The target is a putative lyase from Methanobrevibacter woesei, possibly a single domain of it.

Target sequence: METIIYSTLQFNIMNIRYTTIIVNDMEESVNFYKEVFGFEVEKELNMPDKQIKFLTGENGSGVELIKEEDTEIGLNAIAVSVDDVEKAIEEIKSKIPTVEVQIVDVPNGKLGFVSDPNGVTIAISQK

Starting nanobody, numbered sequentially along the chain: QVQLQESGGGLVQAGGSLRLSCAASGILISMADVAWYRQTPGKQRERIAIIPLGKPPKYVDSVKGRFTISRDDAKNTMYLQMNSLIPEDTAVYYCNLKMPGYSLEGDFWGRGTQVTVSS

Predicted starting complex, target first:
């Protein structure tokens, strides 16, 4: 009982929140995810140099679409949410000590970054 | 706390050279895109050189062949070598680091360093 509970409750539960994709055309890309997967725009940010739209399905996960000039089109990152960024990074390092990781302090808290074996960036933030 | 600190700016005569450095603390540049921007009064900030993560450097036409961006991951420092300077290069130069993912939270800027090219 206690061991099973600790195995389930002690885990820093990690969920994929968004896949970040740099897009060529924002309207076309939004329409694709809405029509094909039934995602809806949850949030959007517009700045002089970039547009960002978050599209999610019923479970609250989805894609972060970014339109930004001179940025590589396609898969940019996988965003994972966790209960505690520092503990998640410690756990990852204990499992794979050679993994490239870092924690960065930002005004709103901490961000973790991990490179997977294929060079994909996993961005880690607190739920 | 993430800090980017530019150095190496100043006054230089046309035809001269400067090397800008940008030392990072609180973040590893090895996992980021590194770039240099410049801004003249009354204009928007312009990206003039970038090393995208895992890719070769790219330059805007106005500096291509004269400027070289480089990175030293072991020293956590990026550089901009500026040769054959002309008065039009006069600007405040900013280093930039951009982490993949949540773009607003992973975009970091230096305070800027003035480069003035006299004729």
């Amino acid at each position: 009982m206690e061991t099973i509970i600790y195995s389930t409750l002690q885990f820093n539960i990690m969920n994929i929140r968004y896949t970040t994709i740099i897009v060529n055309d924002m309207e076309e890309s939004v329409n694709f995810y809405k029509e094909v997967f039934g995602f809806e725009v949850e949030k959007e940010l517009n700045m002089p140099d970039k547009q960002i739209k978050f599209l999610t399905g019923e479970n609250g996960s989805g894609v972060e679409l970014i339109k930004e000039e001179d940025t590589e089109i396609g898969l940019n990152a996988i965003a994972v949410s966790v209960d505690d960024v520092e503990k998640a990074i410690e756990e990852i390092k204990s499992k794979i000590p050679t993994v490239e990781v870092q924690i960065v302090d930002v005004p709103n808290g901490k961000l973790g970054f991990v490179s997977d074996p294929n060079g994909v960036t996993i961005a880690i933030s607190q739920k | 706390q993430v800090q980017l600190q530019e150095s190496g700016g100043g006054l230089v005569q046309a035809g001269g050279s400067l090397r800008l450095s940008c030392a990072a603390s609180g973040i590893l540049i090895s996992m980021a895109d590194v770039a240099w921007y410049r801004q003249t009064p009354g204009k928007q900030r312009e990206r003039i050189a970038i090393i995208p993560l895992g890719k070769p450097p790219k330059y805007v036409d106005s500096v291509k062949g004269r400027f070289t961006i480089s990175r030293d991951d072991a020293k956590n420092t990026m550089y901009l070598q500026m040769n054959s300077l002309i008065p039009e290069d006069t600007a405040v130069y900013y280093c930039n680091l951009k982490m993949p993912g949540y773009s607003l939270e992973g975009d970091f800027w230096g305070r800027g360093t003035q480069v003035t090219v006299s004729s």

All structures and binding outcomes here are computer predictions, not measurements.

## Variant 1: I27S+Y102F

Binder Ile27, in CDR1, rests on target Val104, and Tyr102, in CDR3, lies against target Ala79 and Ser125. The changes leave the predicted hold much looser than in the starting design.

Ser27 makes a backbone hydrogen bond to target Gln102 while binder Leu28 loses its own, and Phe102 settles against target Leu111, Phe113 and Ala123. Losing the hydrophobic isoleucine may be the cost, though the pair does not isolate it.

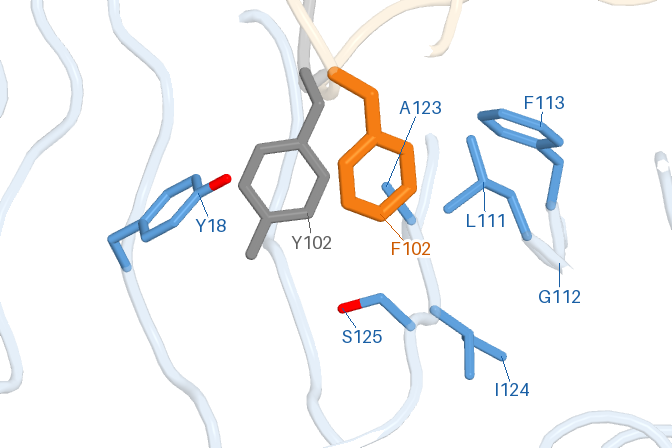
Y102F near target Leu111, Phe113 and Ala123, with the old side chain gray, the new one orange and target residues blue. The close-ups each come from a single predicted structure, whose polar contacts are dashed; a bond that most other predictions lack is treated as absent in the text.

## Variant 2: K98Y+P100S

In CDR3, Lys98 forms a salt bridge with target Glu68, close to the like-charged target Lys50, and Pro100 sits against target Asn76 and Thr121. The predicted effect on binding is severely detrimental.

No reliable bound arrangement emerges. Losing either the charge pair or the proline's rigidity could be responsible.

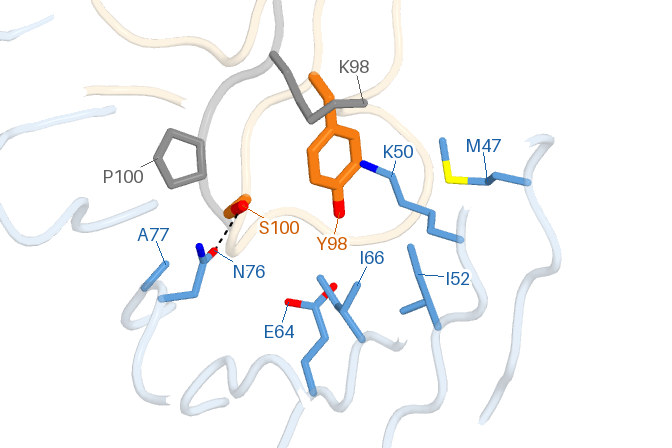
K98Y+P100S with target Lys50, Ile66 and Asn76.

## Variant 3: S30L+E105Q

Ser30 in CDR1 hydrogen-bonds to target Glu100, while Glu105 in CDR3 only grazes target Val106, Asn108 and Leu111. In the prediction, the pair appears neutral.

Leu30 leans on target Glu100, and Gln105 on target Val106 and Asn108. The hydrogen bond seems dispensable, or the added packing offsets its loss.

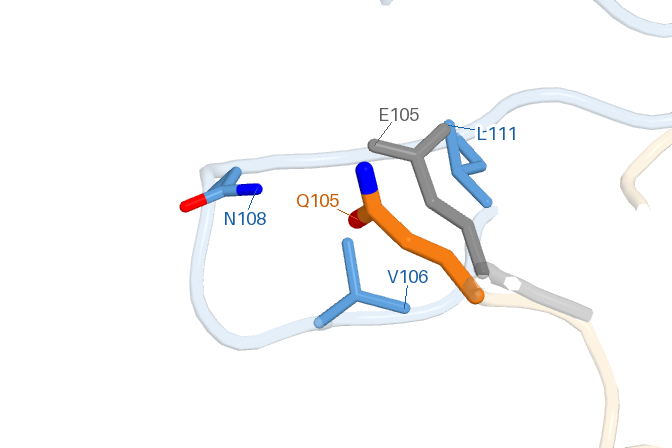
E105Q with target Val106, Asn108 and Leu111.

## Variant 4: Y102F+E105F

Binder Tyr102 touches target Ala79 and Ser125, and Glu105 is at the fringe of the interface. Replacing both leaves the predicted hold about as it was.

Phe102 again meets target Leu111 and Phe113, while Phe105 makes little contact. Since Y102F is tolerated here, I27S is the likelier culprit in variant 1.

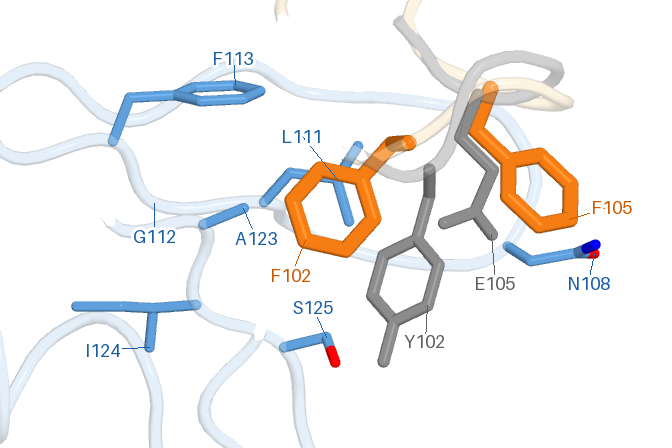
Y102F+E105F with target Asn108, Leu111 and Phe113.

## Variant 5: M31R+E105H

Met31 in CDR1 lies across target Glu100, Val101, Gln102, Phe113 and Val114, and Glu105 skims target Leu111 and its neighbors. The computed effect is favorable, and both changes carry forward in the best design so far.

Arg31 rests on target Glu100 and hydrogen-bonds to Ser115, while His105 meets target Leu111. In the framework, Tyr37 gains a hydrogen bond to target Asp49, and Arg47 a salt bridge to target Glu68. Adding a positive charge and removing a negative one plausibly suits this acidic surface, but neither change can take the credit alone.

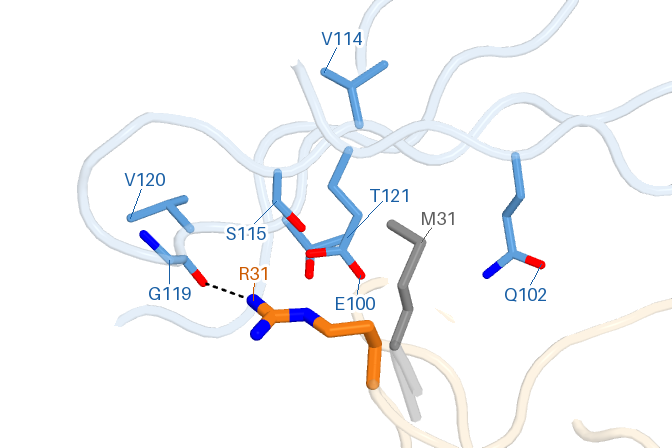
M31R with target Glu100, Gln102 and Ser115.

## Variant 6: S103K+L104G

In CDR3, Ser103 touches target Ile52 and hydrogen-bonds to Glu64, which binder Leu104 only brushes. As modelled, the pair appears to compromise binding relative to variant 5.

Lys103 lies against target Tyr18 and Phe54 without that bond, Gly104 has no stable contact, and binder His105 leaves target Leu111. The missing bond or a more flexible loop may explain the decline.

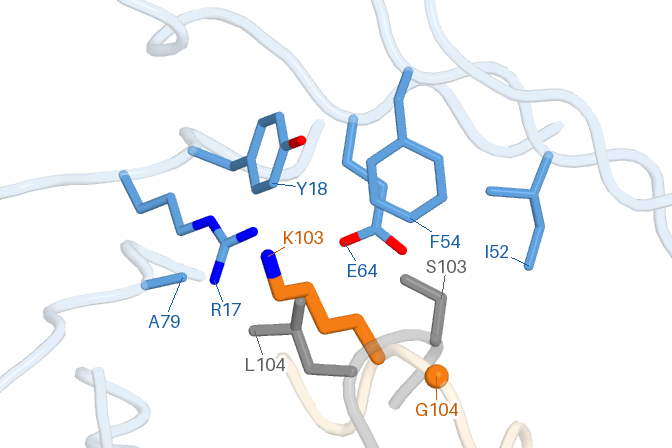
S103K+L104G with target Tyr18, Ile52, Phe54 and Glu64.

## Variant 7: Y102R+D107N

Binder Tyr102 now grazes target Lys50, with which Asp107 in CDR3 forms a salt bridge. These changes leave the predicted hold much looser than in variant 5.

Arg102 reaches target Ala123, Asn107 finds no lasting partner, and the framework bonds gained in variant 5 disappear. Both changes make the loop more positive, which probably sits poorly near target Lys50.

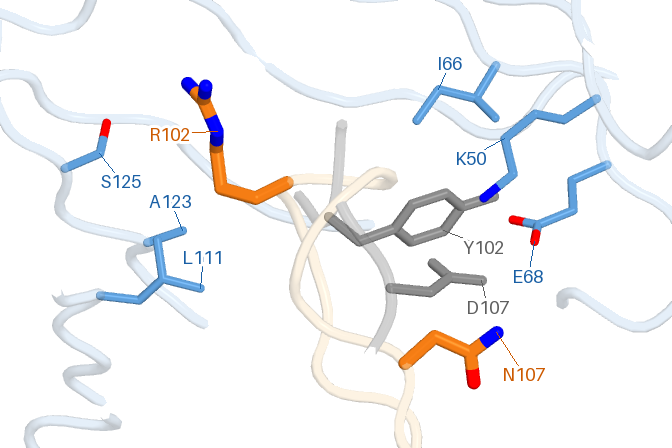
Y102R+D107N with target Lys50, Glu68 and Ala123.

## Variant 8: I27G+G101V

Binder Ile27 contacts target Val104, and the backbone of Gly101 in CDR3 hydrogen-bonds to target Asn76. The predicted effect is strongly detrimental.

Gly27 hardly reaches target Val104. Val101 touches target Ala79 but loses the backbone bond, and binder Pro100 comes off target Asn76. Lost packing in CDR1 and crowding in CDR3 could both contribute.

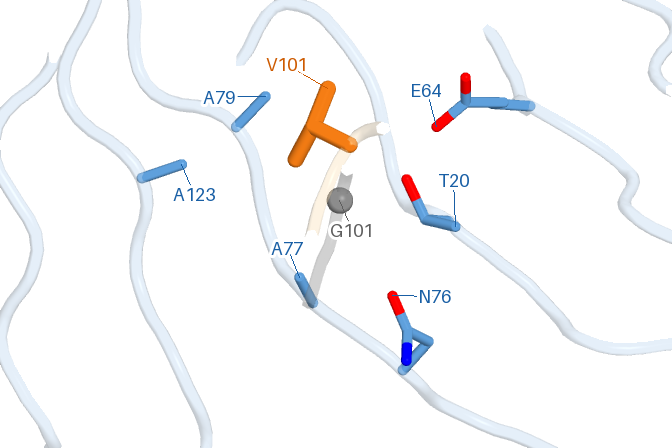
G101V with target Asn76, Ala77 and Ala79.

## Variant 9: R31N+K98R

Binder Arg31 engages target Glu100 and Ser115, and Lys98 pairs with target Glu68. In the model, the changes appear to compromise binding severely.

Asn31 holds no stable contact, perhaps because it is too short. Arg98 keeps the salt bridge but not the packing, and binder Arg47 loses its bridge to target Asp70, so the conservative swap may also cost something.

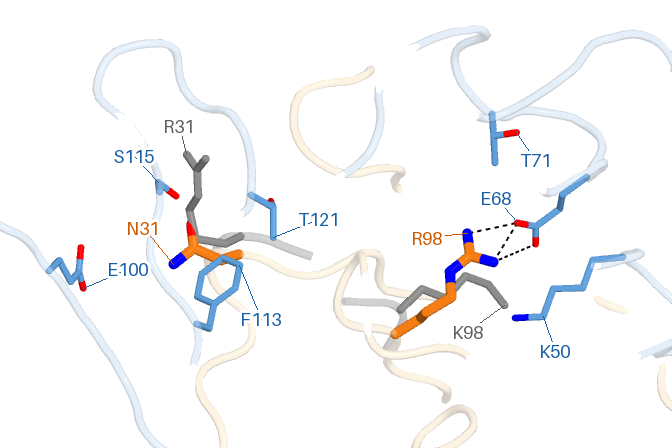
R31N+K98R with target Lys50, Glu68, Glu100 and Ser115.

## Variant 10: K55S+P100I

Lys55 in CDR2 forms a salt bridge with target Glu72, and binder Pro100 rests on target Asn76 and Thr121. The pair leaves the predicted hold far looser.

As in variant 2, the model finds no dependable placement. The proline may set the shape of CDR3, although both variants also remove a salt bridge.

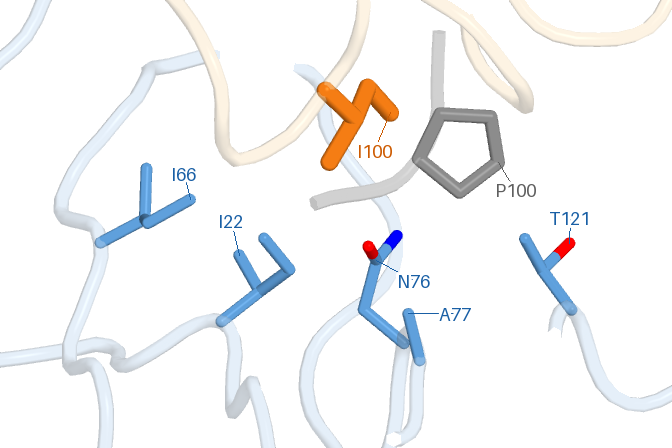
P100I with target Ile66, Asn76 and Thr121.

## Variant 11: R31L+L104I

Binder Arg31 touches target Glu100 and bonds to Ser115, while Leu104 skims target Glu64. The computed effect is strongly detrimental.

Leu31 lies against target Glu100 and Val101, and Ile104 against target Leu45 and Ile52. This packing apparently cannot make up for the lost Ser115 bond and the broken bridge from binder Arg47 to target Asp70.

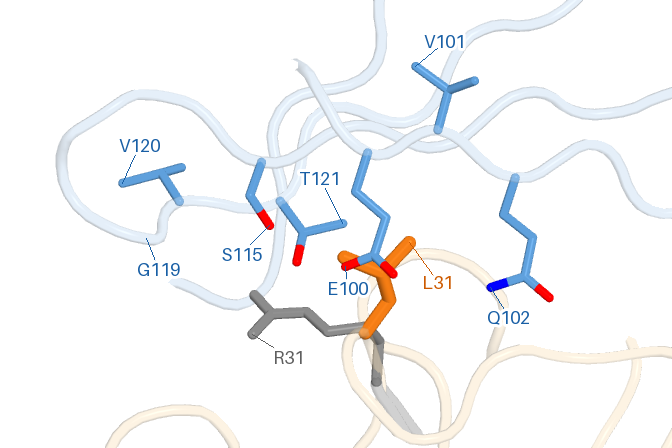
R31L with target Glu100, Val101 and Ser115.

## Variant 12: G26F+H105S

Gly26 in CDR1 grazes target Val104, and binder His105 rests on target Leu111. In the prediction, the pair appears to compromise binding.

Both new residues keep similar contacts, which leaves the result largely unexplained. Binder Leu28 and Ser103 lose packing on target Gln102 and Ile52 respectively, hinting at shifted loops.

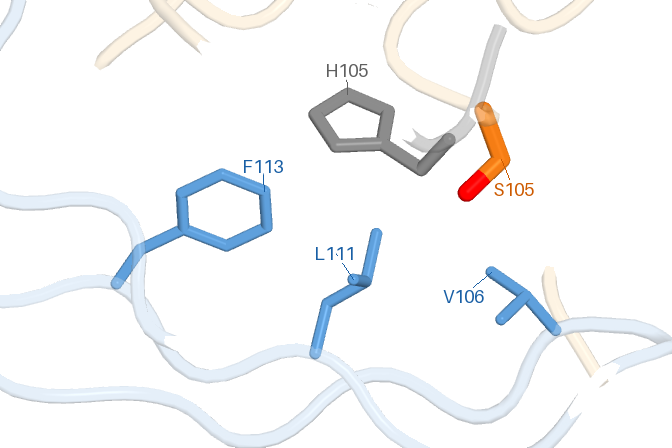
H105S with target Val106, Leu111 and Phe113.

## Variant 13: P52S+G101L

Pro52 in CDR2 brushes target Asp70 and Glu72, and binder Gly101 bonds to target Asn76. The changes leave the predicted hold much looser.

Ser52 hydrogen-bonds to the backbone of target Asp70, and Leu101 reaches target Ala79 and Ala123. As with valine, the Asn76 contacts of binder positions 100 and 101 vanish, suggesting that a bulky residue at 101 displaces the loop.

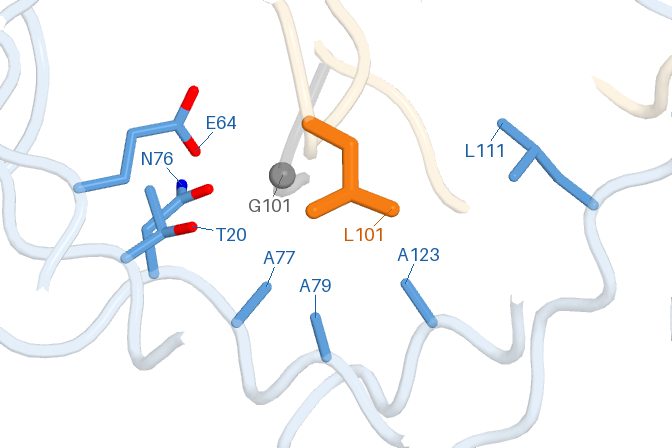
G101L with target Asn76, Ala79 and Ala123.

## Variant 14: L28D+P52V

Leu28 in CDR1 lies against target Gln102 and bonds to it through the backbone, while Pro52 is only lightly engaged. The predicted effect is favorable relative to variant 5, and both changes join the best design so far.

Asp28 keeps the backbone bond, and Val52 packs against target Thr71. Binder Tyr102 gains target Met47 and Ile52, and Ser103 hydrogen-bonds to target Tyr18. The gain may come from this reseating of CDR3 as much as from either new side chain.

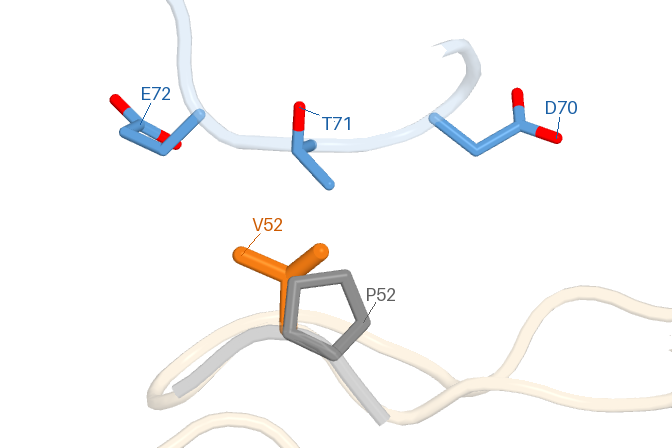
P52V with target Asp70, Thr71 and Glu72.

## Variant 15: D28T+R31F

Binder Asp28 bonds to target Gln102, and Arg31 now has a salt bridge to target Glu100 alongside its Ser115 bond. As computed, the pair appears to compromise binding relative to variant 14.

Thr28 preserves the backbone bond, while Phe31 lies against target Glu100 and Phe113. Losing the arginine's polar contacts is the likelier cause.

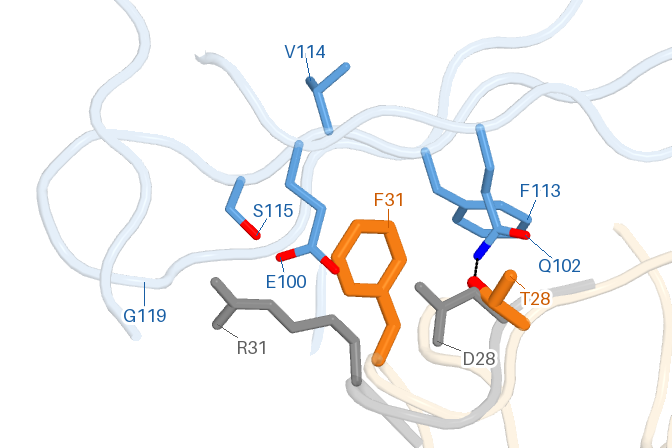
D28T+R31F with target Glu100, Gln102, Phe113 and Ser115.

## Variant 16: H105I+F108W

In CDR3, His105 touches target Leu111 and Phe113, and Phe108 touches target Val106. The changes leave the predicted hold far looser than in variant 14.

Ile105 retains only target Leu111, and Trp108 moves onto target Val104 and Phe113. Binder Val52, Lys58 and Tyr102 also lose contacts, so the larger ring may be shifting the whole nanobody.

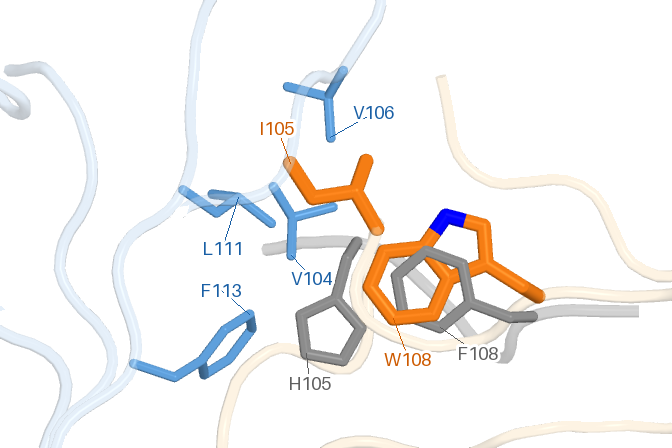
H105I+F108W with target Val104, Val106, Leu111 and Phe113.

## What the predictions favor

The best design overall is variant 14, carrying L28D+M31R+P52V+E105H. It is predicted to bind far better than the start, with a confidently modelled interface.

Final sequence: QVQLQESGGGLVQAGGSLRLSCAASGIDISRADVAWYRQTPGKQRERIAIIVLGKPPKYVDSVKGRFTISRDDAKNTMYLQMNSLIPEDTAVYYCNLKMPGYSLHGDFWGRGTQVTVSS

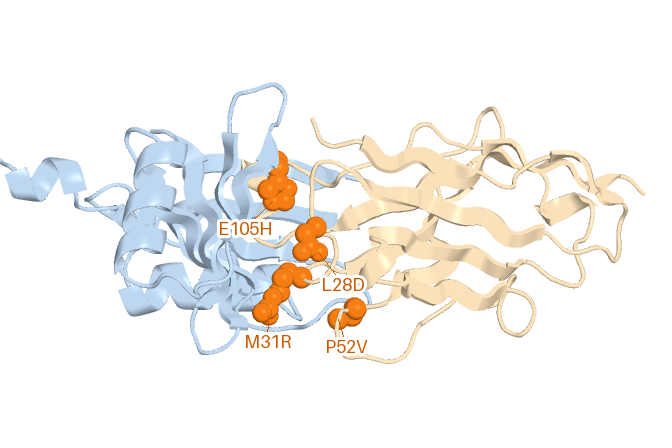
The final complex, target pale blue and binder pale orange, with side chains that differ from the start as orange spheres.

Because every change came paired, preferences at single positions are inferences. In CDR3, the predictions favor Pro100 and Gly101 against target Asn76, an aromatic residue at 102, and a small polar Ser103 bonding to target Tyr18 and Glu64. The target's hydrophobic patch of Val104, Val106, Leu111 and Phe113 is covered by binder Ile27, Met99, His105 and Phe108.

Elsewhere they favor complementary charge: binder Arg31 at target Glu100, binder Arg47, Lys58 and Lys98 at the acidic loop from Glu68 to Asp70, and binder Asp107 at target Lys50. Valine suits binder position 52, while position 28 contributes mainly through its backbone.

They argue against replacing Pro100, adding bulk at 101 or 108, shrinking Ile27, and removing the charge at 31 or 107. Extra hydrophobic contact does not appear to repay the loss of a well-placed polar bond.